# Mutating a minibinder against a bacterial four-helix bundle

Our target is a bacterial four-helix bundle protein, or possibly one domain of it: MQSLGNILKTKTVDKNKYIFREFQDYGVRLAEDLGDLAHKSLYIRLAKTVDRQILEQCKRFVIDSNANNKGALFMWKMKQLHQKVHNT

We begin with this 75-residue minibinder: MTIKEQLEAIYDRVQNALITVMELNGGAIELAEKSGNPKYQELIKKFNSIMRRLGKVDKLLEALIEEEEEKEAQQ

Predicted starting complex, target first:
Amino acid sequence: MQSLGNILKTKTVDKNKYIFREFQDYGVRLAEDLGDLAHKSLYIRLAKTVDRQILEQCKRFVIDSNANNKGALFMWKMKQLHQKVHNT
Amino acid sequence: MTIKEQLEAIYDRVQNALITVMELNGGAIELAEKSGNPKYQELIKKFNSIMRRLGKVDKLLEALIEEEEEKEAQQ
């Protein structure tokens, strides 16, 4: 019986693996920059679903602050940008 | 729906809840900077605890989804 590791090795799809790795690398780095690695899967999801420009804008806002909860402020800034665009 | 699909739906909703709690915590942090009321620091501490717990739920759901993926790969 194949282990999970063997299945992943034999099912590697170069295109999908390359794209997923780019999102993973960005998301992990963003989580590191915000001091929020405990939630890194959330940042990987954001890397896949949110315009990179928006993520960078929110990161720059938070990095320049003195806040201890940069992840929380990052999400708050993203909400403010979303509400401004969608008027909801 | 398959078990995996149900777990994925739950995972999506938990991730959305985590985003919402983080947004609320960020708003509370801004309010705390405008007020000297110590209850704002207590509120932020409570939101941090919720964020930590939701992160643990996320990890458990990821493990459960991976178990279902392994089952499907054997079919």

Let's look at the site. On one side, the target offers H39 in a loop, then S41, L42 and the positively charged R45 in a helix. On the other, loop residue N69 leads into a largely hydrophobic helical stretch that includes A72, L73, M75, W76, M78 and K79.

The structures are computed, not measured, so take every effect on binding as a prediction. Each mutant is made from the best binder so far, which I call the template.

## N16D and E23Q

In the starting binder, N16 hydrogen-bonds to the target's R45, and E23 rests against its M75 and K79. After N16D and E23Q, the binder is predicted to hold the target more loosely than the template does.

D16 forms a salt bridge with R45, and Q23 keeps both neighbors. These contacts don't explain the loss, and we keep the starting design.

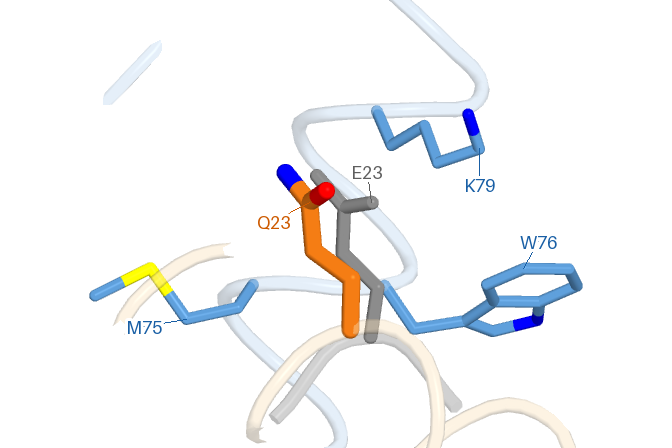
E23Q beside target M75, W76 and K79, with the old side chain gray, the new one orange and target residues blue. Throughout, dashed lines are the polar contacts of just the one model drawn; the text follows the consensus of the predictions, so the two can differ.

## L18I

The binder's L18 lies against target H39 and L42. Were the binder to take on L18I, the expected result would be a large loss of binding.

The mutant has no reliable placement on the target. Isoleucine is just as greasy as leucine but branches closer to the backbone, so shape probably matters here. L18 stays.

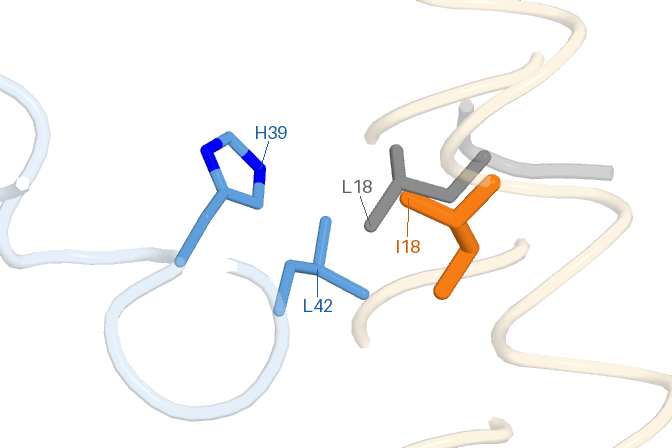
L18I beside target H39 and L42.

## E23Q and L60I

Now E23Q, next to target M75 and K79, comes with L60I, at a second-helix position with no lasting target contact. This mutant is predicted to engage the target more strongly than the template does.

Q23 touches the same pair, and I60 still has no stable partner. The contacts offer no explanation, and we can't credit either mutation alone. Both enter the new template.

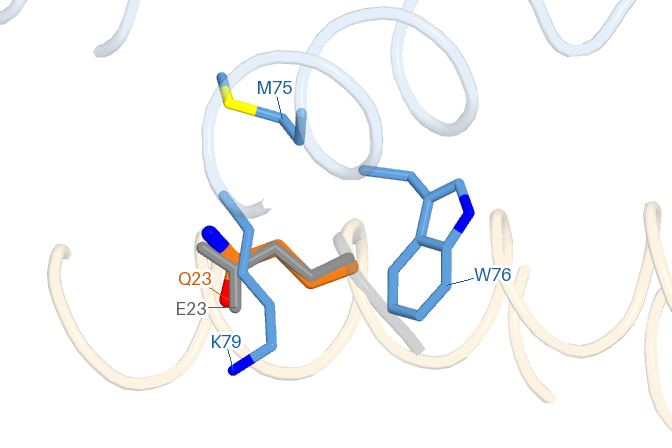
E23Q with target M75, W76 and K79.

## E30F and I44N

The binder's E30 leans on target W76 and hydrogen-bonds to it, while its I44 just grazes target N69. Against the template, the mutant with E30F and I44N loses on predicted affinity.

F30 meets W76 without the hydrogen bond, N44 has no persistent contact, and binder I29 loses target N69 and L73. Disturbed packing at this end may be the cost, so we keep neither mutation.

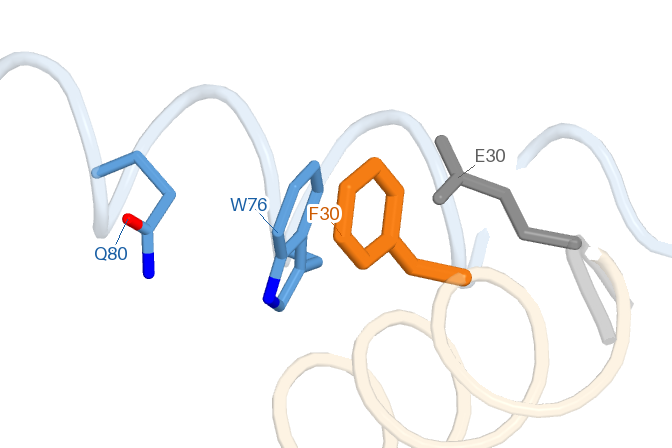
E30F near target W76 and Q80.

## Q15M and I19V

The template's Q15 hydrogen-bonds to target S41 and lies along L42 and R45; binder I19 also touches L42. With Q15M and I19V, the modeled interaction is essentially unaffected.

M15 keeps L42 and R45, and V19 reaches target M75 as well as L42. The bond to S41 disappears, as do the hydrogen bonds from binder D12 and N16 to R45. Perhaps hydrophobic contact offsets the polar losses. The template stands.

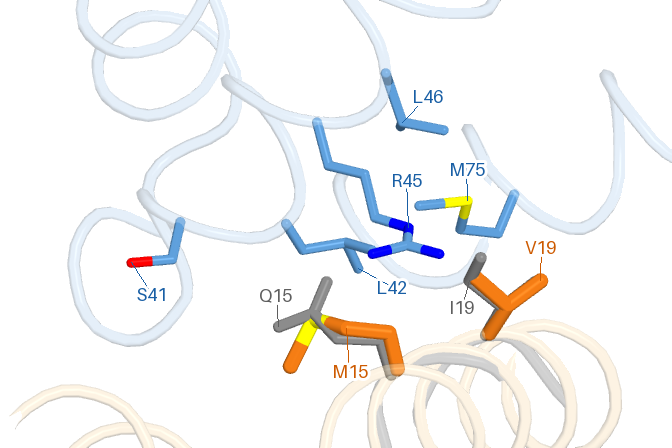
Q15M and I19V among target S41, L42, R45, L46 and M75.

## D12N and Q15R

The binder's D12 holds target R45 through a salt bridge and a backbone hydrogen bond, and Q15 spans target S41, L42 and R45. After D12N and Q15R, we predict a far looser hold than the template's.

No dependable bound arrangement emerges. Removing an acid and adding a positive charge beside R45 plausibly creates repulsion, though we can't separate the two effects. Both are dropped.

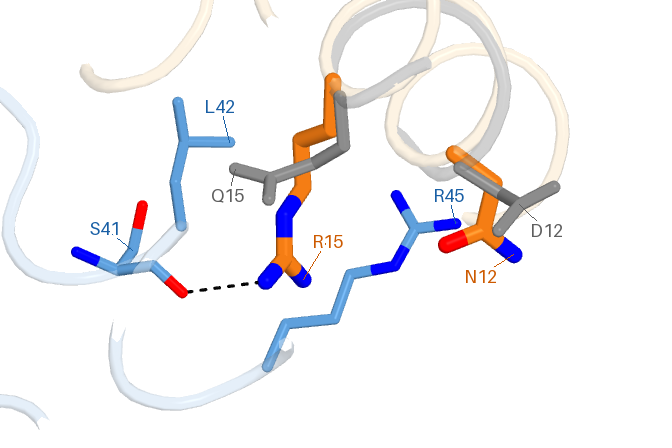
Q15R and D12N beside target S41, L42 and R45.

## M51T and E62N

On the binder's second helix, M51 touches target H39 and makes a backbone hydrogen bond to it, while E62 hydrogen-bonds to target S41. Were the binder to adopt M51T and E62N, we would expect a loss of binding.

T51 preserves both contacts, but N62 only brushes S41, which bonds to binder D58 instead. That may be a poor exchange, although M51T could also contribute. The template is unchanged.

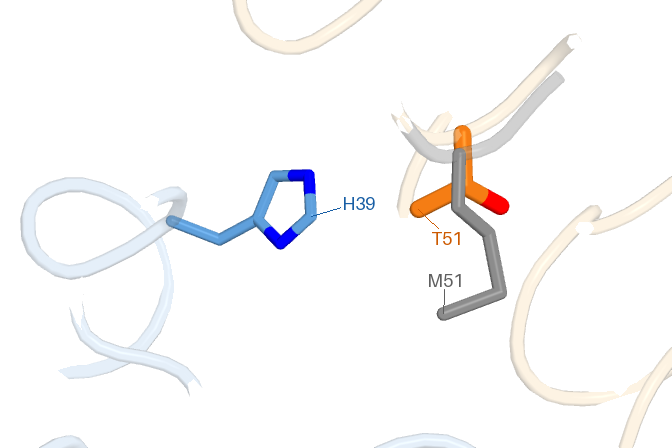
M51T next to target H39.

## Q15L and N16E

Back on the first helix, Q15 contacts target S41, L42 and R45, and binder N16 hydrogen-bonds to R45. With Q15L and N16E, the binder is predicted to engage the target far less strongly than the template does.

L15 touches only R45, E16 finds no steady partner, and binder D12 loses its backbone bond to R45. Notice that an acid near an arginine doesn't guarantee a salt bridge; the geometry presumably has to suit. We set this pair aside.

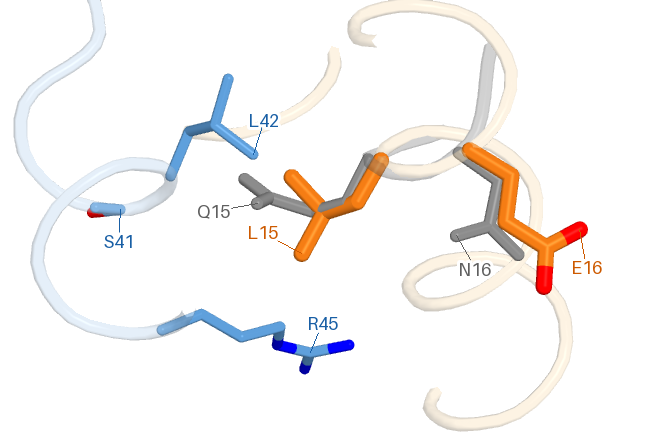
Q15L and N16E with target S41, L42 and R45.

## I19F and Q23E

I19F enlarges a side chain that touches target L42, while Q23E restores the glutamate beside target M75 and K79. Against the template, this mutant loses on computed affinity.

Yet F19 reaches target L42, L46, M75 and M78, and E23 adds target W76. More contact need not mean a better fit: the ring may crowd the surface, or giving up Q23 may hurt. Neither mutation is kept.

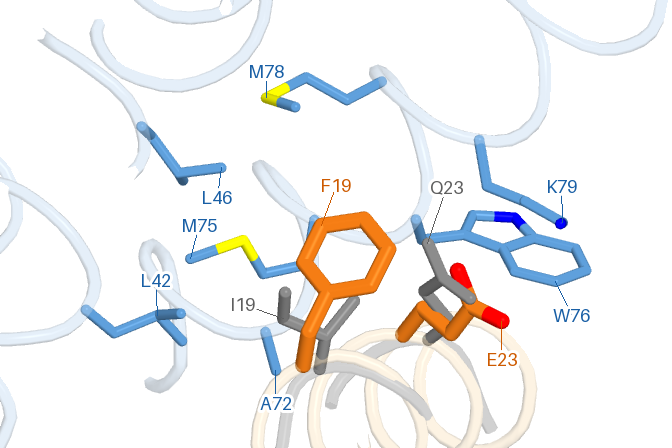
Q23E and I19F among target L42, L46, M75, W76, M78 and K79.

## Q15I

Here Q15I alone replaces the glutamine that bonds to target S41 and rests on L42 and R45. The predicted interaction suffers badly.

I15 retains only R45, and binder D12 and N16 lose their hydrogen bonds to it, although binder I19 gains target M75. The mutant carrying Q15M lost those bonds too, at no net cost, but kept position 15 against L42. I suspect isoleucine's early branch prevents that fit. We keep the template.

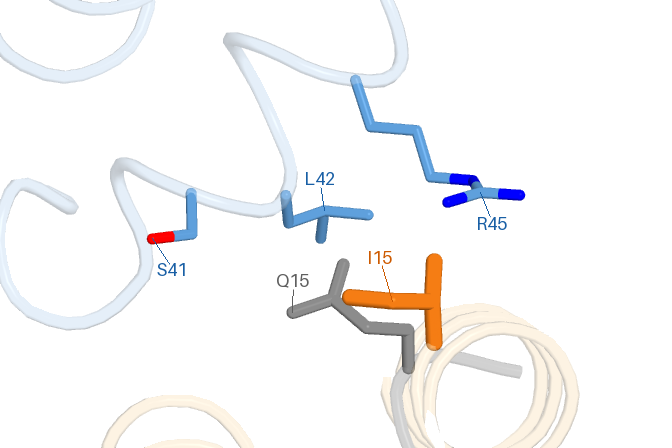
Q15I beside target S41, L42 and R45.

## N25Q and I29V

The binder's N25 sits against target A72, and its I29 against target N69 and L73. After N25Q and I29V, the modeled grip is looser than the template's.

Q25 still meets A72, but the shorter V29 no longer reaches L73. That missing hydrophobic contact is a plausible cause, though it isn't isolated. Both mutations are left behind.

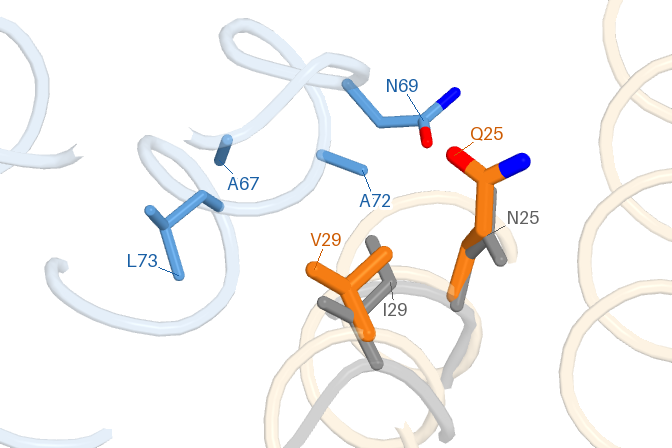
I29V and N25Q near target A67, N69, A72 and L73.

## Q15K, I29N, E30N and I44L

Q15K alters the contact with target S41, L42 and R45, while I29N, E30N and I44L alter residues facing target N69, L73 and W76. Were the binder to take on all four, the predicted result would be a severe loss of binding.

The complex is too uncertain for us to read contacts. A lysine near R45 and a polar group facing L73 are both reasonable suspects. Nothing carries forward.

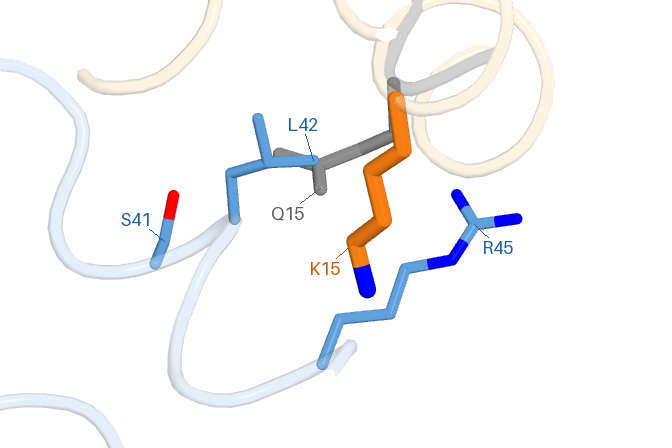
Q15K, with the mutant laid onto the template's pose, beside target S41, L42 and R45.

## D12Y, Q15R, E30H and I44V

D12Y and Q15R replace two partners of target R45, E30H replaces a partner of target W76, and I44V changes a glancing contact with target N69. We predict that this mutant engages the target much less strongly than the template does.

Again, there is no trustworthy placement. Every mutant with a positive residue at 15 fares this way, which suggests repulsion from R45, but each carries other mutations too. The template remains.

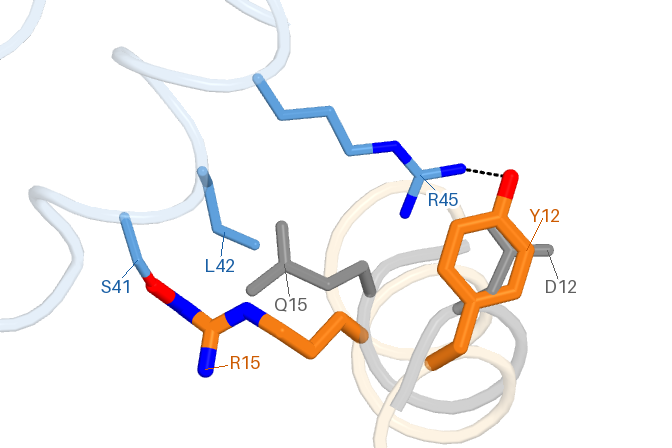
Q15R and D12Y with target S41, L42 and R45.

## E30M

E30M removes the glutamate that touches and hydrogen-bonds to target W76. Against the template, this mutant wins on predicted affinity.

M30 gives up the hydrogen bond but lies against both W76 and target L73. A flexible hydrophobic chain seems to span this patch in a way that phenylalanine, in its mutant, does not. Here the credit belongs to one mutation, and it joins the template.

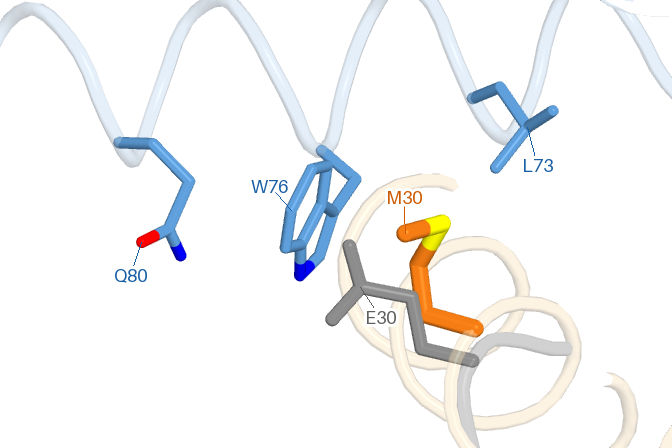
E30M near target L73, W76 and Q80.

## Q15L, N16D, I19E and M51S

Q15L, N16D and I19E rework the surface facing target S41, L42 and R45, while M51S shortens the side chain against target H39. The predicted interaction benefits.

D16 and E19 both form salt bridges with R45, and E19 also touches target L42 and M78. L15 now meets S41, L42 and R45 together. S51 keeps only the backbone bond to H39, and binder I29 loses target N69.

Q15L and N16D each appear in an earlier losing mutant, so context seems to matter: the paired acids may position R45 so that leucine fits. All four mutations enter the template.

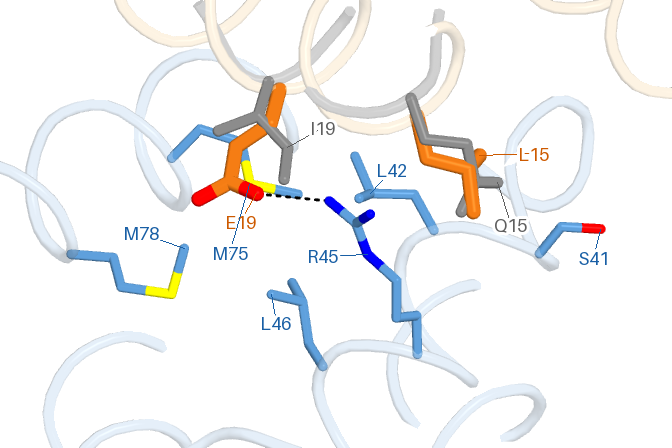
Q15L and I19E among target S41, L42, R45, L46, M75 and M78.

## E19V

E19V replaces the glutamate that bridges to target R45 and lies against target L42 and M78. After this mutation, the binder is expected to hold on more loosely than the template does.

V19 keeps only L42. Binder L15 loses target S41, while binder Q23 gains a hydrogen bond to the backbone of target M75. Valine is tolerated earlier, alongside Q15M, but here glutamate does better, probably through both charge and reach. E19 stays.

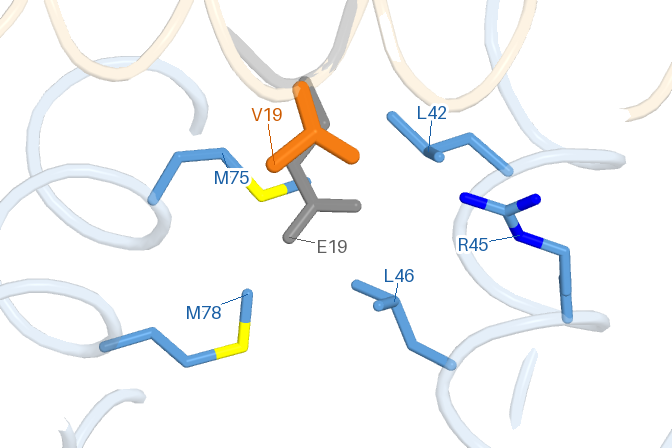
E19V beside target L42, R45, L46, M75 and M78.

## What this target wants from a binder

Our best design carries Q15L, N16D, I19E, E23Q, E30M, M51S and L60I: MTIKEQLEAIYDRVLDALETVMQLNGGAIMLAEKSGNPKYQELIKKFNSISRRLGKVDKILEALIEEEEEKEAQQ

It is predicted to bind far better than the starting design, with a confidently modeled interface.

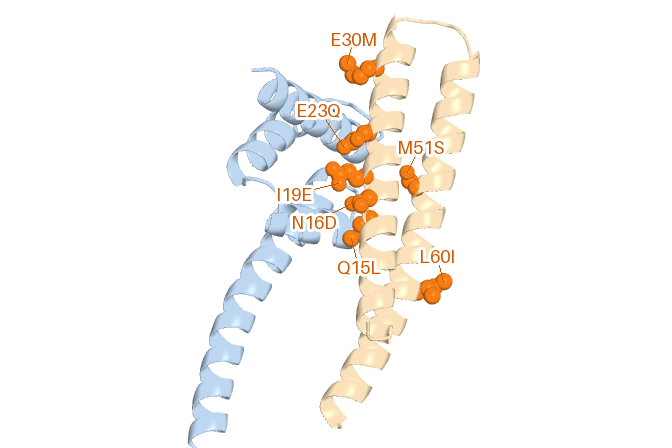
The whole final complex, with the target pale blue, the binder pale orange and side chains that differ from the start as orange spheres.

So what do the predictions favor? The binder's first helix carries most of the interface. Around target R45, they favor acids at 16 and 19, with D12 retained. Position 15 needs a side chain that reaches target L42, as glutamine does, or leucine with suitable neighbors. Position 18 prefers leucine against target H39 and L42.

Farther along, they favor hydrophobic M22, I29 and M30 over target A72, L73, M75 and W76, with neutral Q23 and N25 alongside. The binder's second helix adds hydrogen bonds: N48 to target N69, S51 through the backbone to target H39, and D58 and E62 to target S41, which binder Y11 also reaches.

The predictions argue against isoleucine at binder positions 15 and 18. More tentatively, because these mutations come in combinations, they discourage positive charge at 15, aromatic rings at 19 or 30, and a shorter or polar side chain at 29.